Side-chain swaps in a minibinder against a lipocalin-like domain protein

The target was a lipocalin-like domain protein from Bacteroidota. Its site was a set of strands and adjoining loops with both nonpolar and acidic side chains, and the binder was a 64-residue minibinder with two helices and a short C-terminal tail. All structures and binding effects described here were computed, not measured, and may be mistaken.

Target sequence: MKKAFALILLVFSVYSVMAQTNNTRSKPNKGKIIAPRGGQSSMFPLAGTWTLKAAEVILPDGTHITDPGLGKDAKGVLMIDAEGQYSLQIFKTDRPKFASGDKKRGTPGEYASALLGLSTHAGHIKIDTAKKLLQFDIDYAAYPNWEHTSQTRQYTLKGDELYYQLPANAGAGTIAASIWTRVRSK

Starting binder sequence: SSTDKNIAEMRRQVVPAAKRRFLKRLKEAEETGDESVTLASAEAQAERDIVTMTREVIKLMGEH

Structure prediction before any mutation:
């Protein structure tokens, strides 16, 4: 009975502590770009072409697992221009082909698999670099219920890695997360 | 299907996560003297956690 208690504390506390960054945020972030001279392109740090590294779900204990709807081999691209316009596409790589070979002659299951194995949307991104918040203002989406909605993410940017996750909901505890790698020409 | 295989793998990872939360509840109850948490009540919550986590993953999957 007492031995089982000692093993649990090591795993649990890591995510709760590391997700909390308030200690340095009581002050304005000095890395924020202030109205630079002629600085149009430097005003959007997320600009670039990004390839999907992983689509994940975070369990309530902080464990990261592969998103089962997309799989470990999912492919994706996220293009963000200097003004924050974006196009995001993610595809499960093994979605069944239509048996008929005709897009207009699928079965209900084939149409469902084709749609459920993708995530696509486009529009405009806003960020708050001090709070590390990213907002998708969605103009177009494969899932129509997302069109003309806004979705907020918590993000981190470390070199060429962009991570973002859904904000934790009070009742959910389970969080979708995306990891992107910036494409470099060199 | 490949999605069914992915969901089966997800379920294999949910069980240990629920077990970690179960053990944490027991430890916190012992440390705080909370006698309302029993082995039976913590086991019942762990079974609910498995169901809840599985539902939440299925609800959120593909939403990126």
């Amino acid at each position: 009975m007492k031995k089982a208690f000692a093993l649990i504390l090591l795993v649990f506390s890591v995510y709760s502590v590391m997700a909390q960054t308030n200690n340095t945020r009581s002050k304005p972030n000095k890395g924020k770009i202030i109205a630079p001279r002629g600085g149009q392109s430097s005003m959007f740090p997320l600009a670039g072409t990004w390839t999907l590294k992983a689509a994940e779900v975070i369990l309530p204990d902080g464990t990261h697992i592969t998103d089962p709807g997309l799989g470990k081999d999912a492919k994706g691209v996220l293009m963000i221009d200097a003004e924050g316009q974006y196009s995001l596409q993610i595809f499960k790589t093994d979605r069944p082909k239509f048996a008929s070979g005709d897009k207009k002659r699928g079965t209900p299951g084939e149409y469902a698999s084709a749609l459920l194995g993708l995530s696509t949307h486009a529009g405009h991104i806003k960020i708050d670099t001090a709070k590390k918040l990213l907002q998708f203002d969605i103009d177009y989406a494969a899932y129509p219920n997302w069109e003309h909605t806004s979705q907020t993410r918590q993000y981190t940017l470390k070199g060429d890695e962009l991570y973002y996750q859904l904000p934790a909901n009070a009742g959910a505890g389970t969080i979708a997360a995306s990891i992107w790698t910036r494409v470099r020409s060199k | 299907s490949s999605t069914d295989k992915n969901i089966a793998e997800m379920r294999r990872q949910v069980v240990p996560a629920a077990k970690r939360r179960f053990l944490k509840r027991l430890k916190e109850a012992e440390e705080t003297g909370d006698e309302s948490v029993t082995l039976a009540s913590a086991e019942a919550q762990a079974e609910r956690d498995i169901v809840t986590m599985t539902r939440e993953v299925i609800k959120l999957m593909g939403e990126h």

In the starting model, the binder's first helix ran along target L59, D61, I65 and P68. Its second helix lay against target V57, P60, T174 and I175, and its tail ended among target A55, L70, I90 and A177. Each trial was made on, and compared with, the current lead, which at first was the starting design. All swaps refer to binder positions.

In the first trial, A17K was likely a major setback. Binder A17, in the first helix, had only grazed target L59 and D61, and with lysine there the complex could not be modelled with confidence. A lysine beside an aspartate offers a possible salt bridge, but the space may have been too tight for a long side chain. The starting design remained the lead.

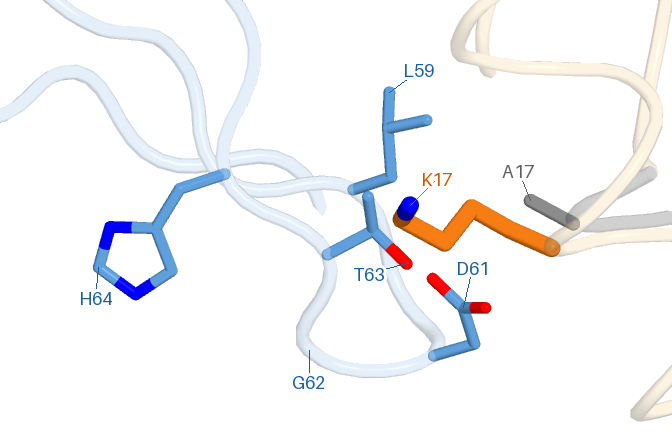
A17K laid onto the earlier pose near target L59, D61 and T63, with the old side chain in gray, the new one in orange and target residues in blue. Throughout, dashed lines are the polar contacts of just the one model drawn; only those that persist from model to model count as bonds in the text.

With E30P, predicted engagement of the target waned sharply. Binder E30 had made no lasting contact with the target, yet the variant yielded no reliable pose. Proline lacks the backbone NH that a helix uses for hydrogen bonding, so the swap plausibly disturbed the first helix itself. It was not kept.

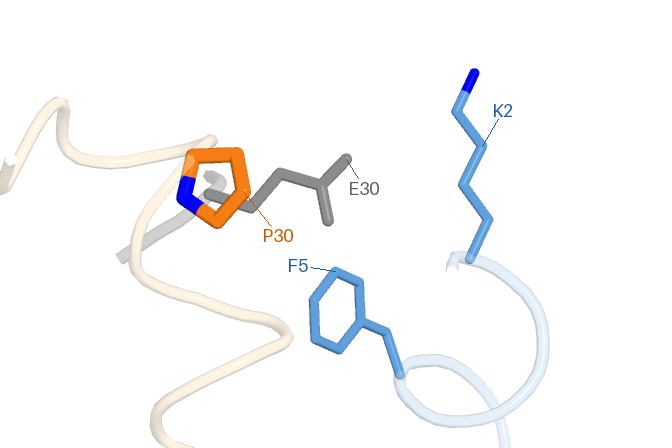
E30P laid onto the earlier pose, with target K2 and F5.

There was reason to expect that A17L/L26M made binding much weaker. Both positions lay in the first helix, where binder L26 had no regular target contact, and again no dependable pose emerged. The effects of the two swaps could not be separated, although leucine, like lysine, may have been too bulky to replace the alanine facing target L59 and D61. The lead was unchanged.

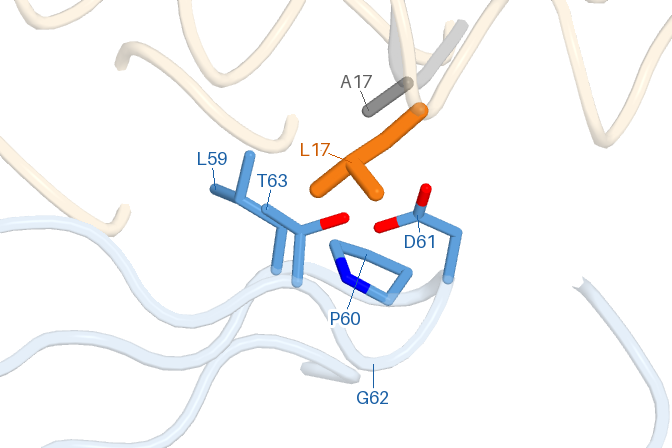
A17L laid onto the earlier pose, with target L59, P60, D61 and T63.

What P16E/K59D did to predicted binding was strengthen it. Neither position held a steady contact with the target before or after, although binder E56 gained a hydrogen bond to the backbone of target T174. Removing a proline may have steadied the first helix, while the charge reversal in the second may have acted at a distance. The contacts did not settle which swap mattered, and both entered the new lead.

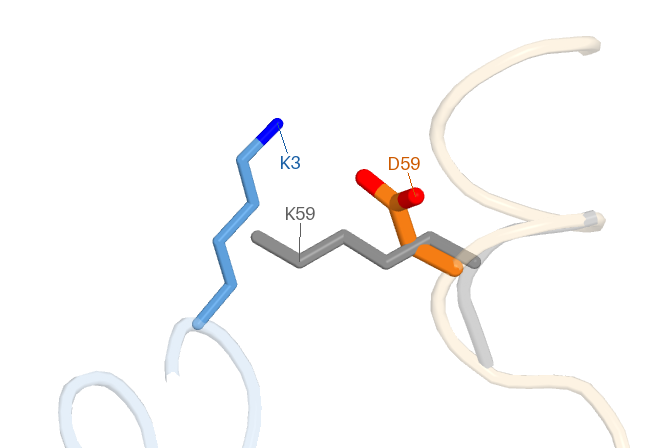
K59D, with target K3.

T32S/H64Y was likely an improvement. Position 32, in the first helix, stayed clear of the target. At the end of the tail, binder H64 had packed against target A55, E56, I90 and A177, with side-chain hydrogen bonds to target D67 and S178. Tyrosine kept the bond to D67, added one to the backbone of target E56, and packed against target A55, D67, L70, I90, A176, A177 and S178.

The pose shifted, and the backbone of binder Y64 bonded to target S119 and H121 as well as Y164. Binder K19 also met target F5, and binder E56 reached target G171 and the backbone of A172. The larger ring appeared to fill a mostly nonpolar pocket more completely. Both swaps were carried forward.

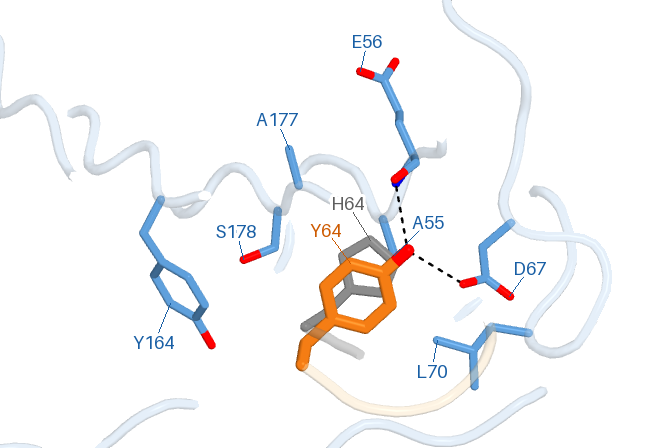
H64Y, with the old binder laid onto the new pose, among target A55, E56, D67, L70, Y164, A177 and S178.

Engagement of the target by the Y64H variant waned in the prediction. Histidine recovered its hydrogen bond to target S178 but gave up packing on target A176 and the backbone bonds to target S119 and H121. The pose moved, and the recently gained contacts of binder K19 and E56 disappeared. Because binder S32 was still present, this reversal pointed to tyrosine as the source of the preceding gain. The lead kept Y64.

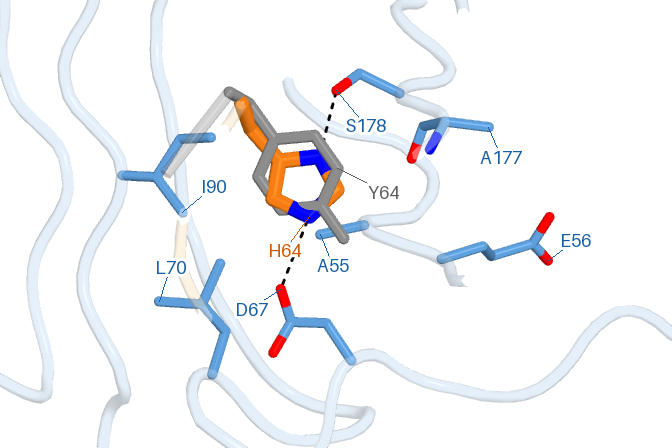
Y64H among target A55, E56, D67, L70, I90, A177 and S178.

There was reason to expect that K19R made binding neither stronger nor weaker. Binder K19, in the first helix, had rested against target F5, whereas arginine kept the positive charge but found no consistent partner. The contact with F5 therefore seemed to contribute little. The swap was not adopted.

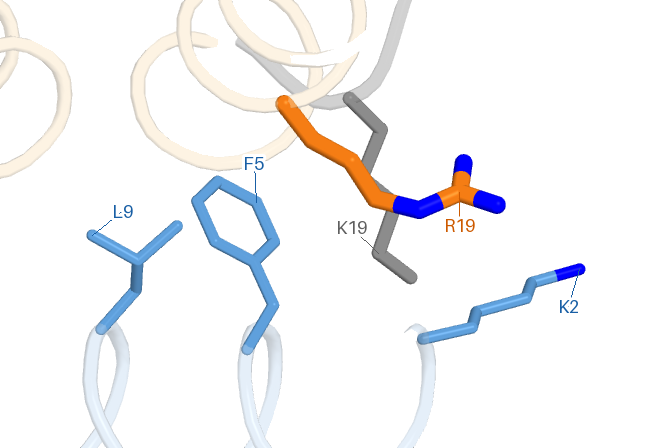
K19R, with target K2, F5 and L9.

K19L/E56L greatly weakened predicted binding. Leucine at position 19 also lost target F5. In the second helix, binder E56 had packed on target G171, A172 and T174 and hydrogen-bonded to their backbone and to the T174 side chain. Leucine could form none of these bonds and packed on target L59 and T174 instead.

The binder shifted, gaining hydrogen bonds from its Q13 to target T66 but losing the packing of its I7 on target P68, that of its V14 on target L59, and the salt bridge from its R20 to target D61. Since the F5 contact had seemed dispensable, a nonpolar residue facing the loop's polar backbone was the likelier cause, though E56L was not tested alone. Neither swap was kept.

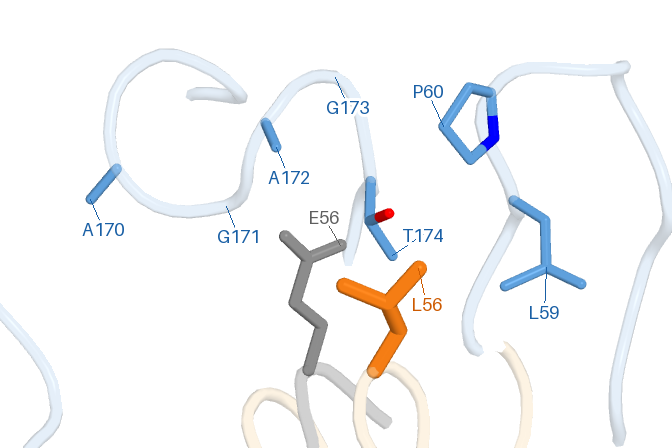
E56L, with target L59, P60 and the loop from A170 to T174.

R21M was likely an improvement. In the current lead, binder R21 in the first helix only brushed target P60 and formed no salt bridge with the nearby target D61. Methionine packed against D61. A flexible, uncharged side chain may have fitted this loop better than an arginine whose charge had no partner there. The variant became the lead.

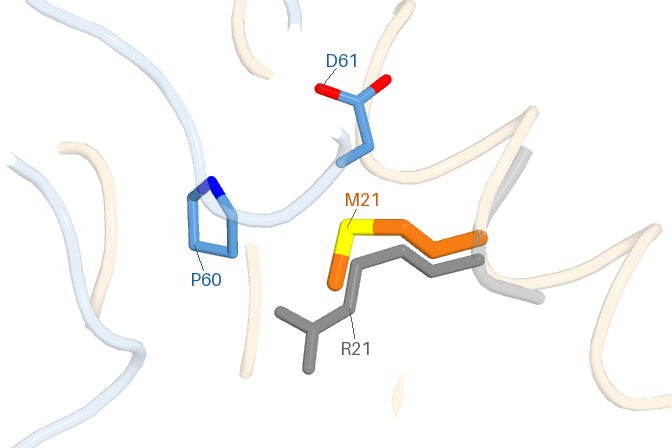
R21M beside target P60 and D61.

Predicted engagement of the target by the L23F/R55S variant persisted essentially unchanged. Neither original residue had touched the target consistently. Phenylalanine in the first helix packed on target F5, serine in the second grazed target T21, and binder L60 picked up target A176. These additions brought no net benefit, in keeping with a minor role for F5, and the lead stayed as it was.

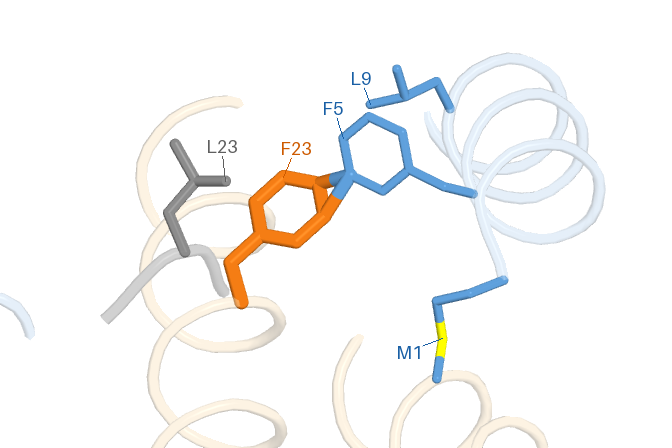
L23F, with target M1, F5 and L9.

There was reason to expect that R20L made binding weaker. From the first helix, binder R20 had formed a salt bridge with target D61 and a hydrogen bond with target T63. Leucine made neither and scarcely reached D61. In the shifted pose, binder V57 packed on target I65 and binder L60 on target A176, which apparently did not compensate. Unlike its neighbor at position 21, this arginine had well-placed polar partners, and it was retained.

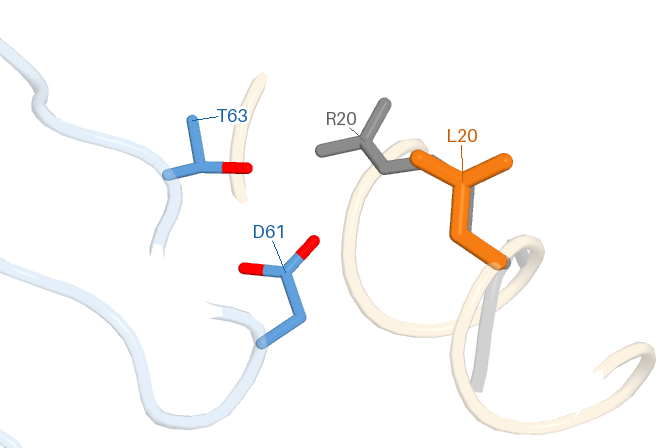
R20L beside target D61 and T63.

What S2Y/Y64S did to modelled binding was weaken it. At the start of the first helix, binder S2 had hydrogen-bonded to target K92 and D94, and tyrosine merely packed against them. Serine at position 64 bonded to target S178 and, through its backbone, to target S119, but lost all the packing of the ring. The pose shifted and binder E56 left target A172. An emptied pocket would agree with the Y64H result, although the change at position 2 may also have contributed. Both swaps were dropped.

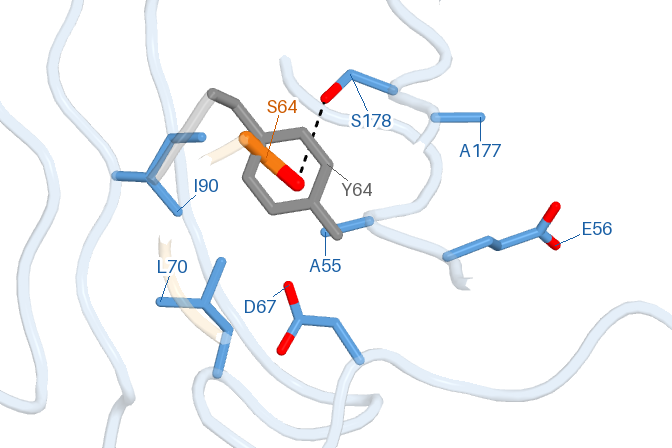
Y64S among target A55, E56, D67, L70, I90, A177 and S178.

E56D/Y64F was likely a wash. The shorter aspartate lost the hydrogen bonds to the target loop and packed only on target T174. Phenylalanine lost the bonds to target D67 and the backbone of target E56 but packed on the same residues as tyrosine. As the pose shifted, binder L60 gained target L166 and A176, while binder E63 traded target S119 and W146 for a backbone bond to target R153.

Unless these changes offset one another, the result suggested that the ring mattered more than its hydroxyl at position 64. It also suggested that lost hydrogen bonds alone did not explain the outcome with leucine at position 56, where charge or polarity may have counted for more. The lead was not replaced.

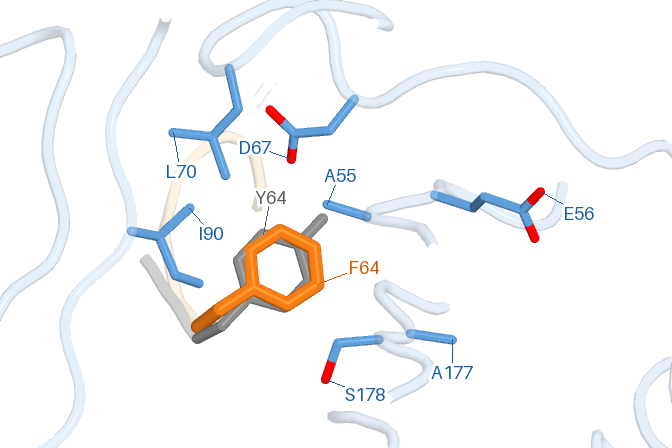
Y64F among target A55, E56, D67, L70, I90, A177 and S178.

With I7L/G62P, computed engagement of the target fell steeply. Binder I7 in the first helix had packed on target P68, which leucine hardly reached. In the tail, binder G62 had made a backbone hydrogen bond to target D67, whereas proline only skimmed target L118 and S119. The binder shifted, and although its T52 and M53 made new contacts with the G171 to T174 loop, its M10 lost target I65 and its L60 lost target T174 and I175. A rigid residue without a backbone NH probably misdirected the tail, but I7L may have shared the blame. Neither swap was kept.

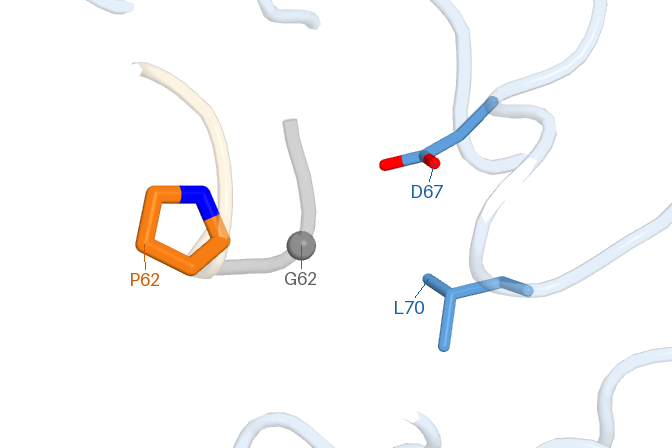
G62P beside target D67 and L70.

There was reason to expect that I7V/A17K made binding much weaker. The smaller valine kept only a faint contact with target P68. This time lysine packed on target D61 and formed a salt bridge with it, but the pose shifted, separating binder V14, M21 and M53 from target L59, D61 and P60, respectively. As in the earlier trials at position 17, a long side chain seemed not to fit, even with a matching charge. The share due to I7V was unknown, and the lead stood.

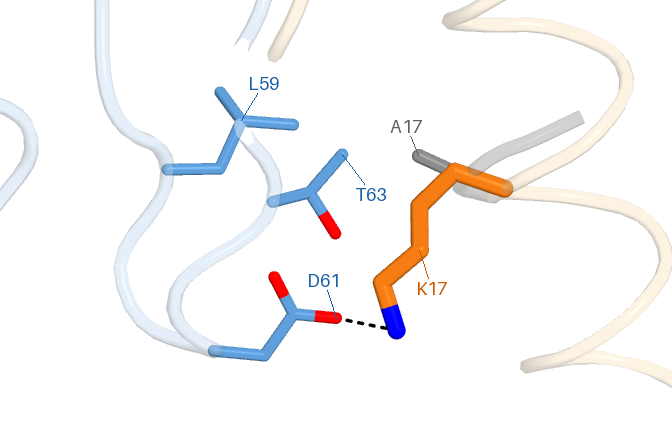
A17K beside target L59, D61 and T63.

The best design overall was the lead reached with R21M, which carried P16E/R21M/T32S/K59D/H64Y. It had a confidently modelled interface and was predicted to bind far better than the starting design.

Final binder sequence: SSTDKNIAEMRRQVVEAAKRMFLKRLKEAEESGDESVTLASAEAQAERDIVTMTREVIDLMGEY

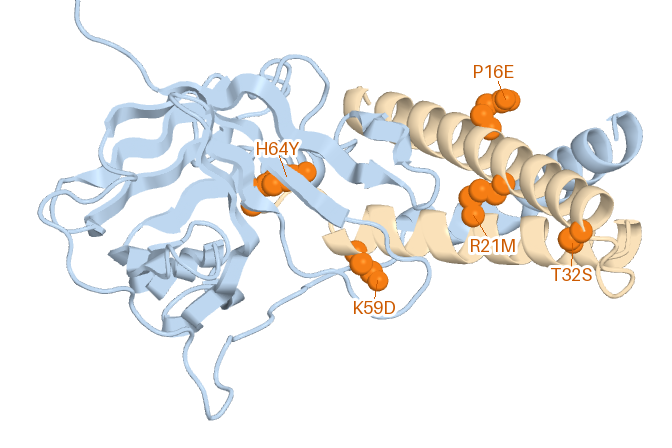
The final complex, with the target in pale blue, the binder in pale orange and side chains that differ from the start as orange spheres.

The predictions favored a large aromatic ring at binder position 64, in the pocket lined by target A55, L70, I90 and A176 to S178. Tyrosine outperformed histidine, and phenylalanine appeared acceptable in a paired swap. Around target D61, they favored arginine at position 20 for its salt bridge, methionine over arginine at 21 for packing, and a small alanine at 17. Paired swaps gave weaker support to an acidic residue at 56 facing the target's G171 to T174 loop, glycine at 62 beside target D67, isoleucine at 7 on target P68, and serine at 2 beside target K92 and D94. Binder M10, V14, M53, V57, L60 and M61 supplied nonpolar packing but were never varied.

The predictions argued against bulk at position 17, proline at 30 and probably at 62, leucine at 20 and probably at 56, and a small side chain at 64. Contact with target F5 offered no evident advantage, and new contacts generally did not make up for disturbing the established ones around target L59, D61 and P68.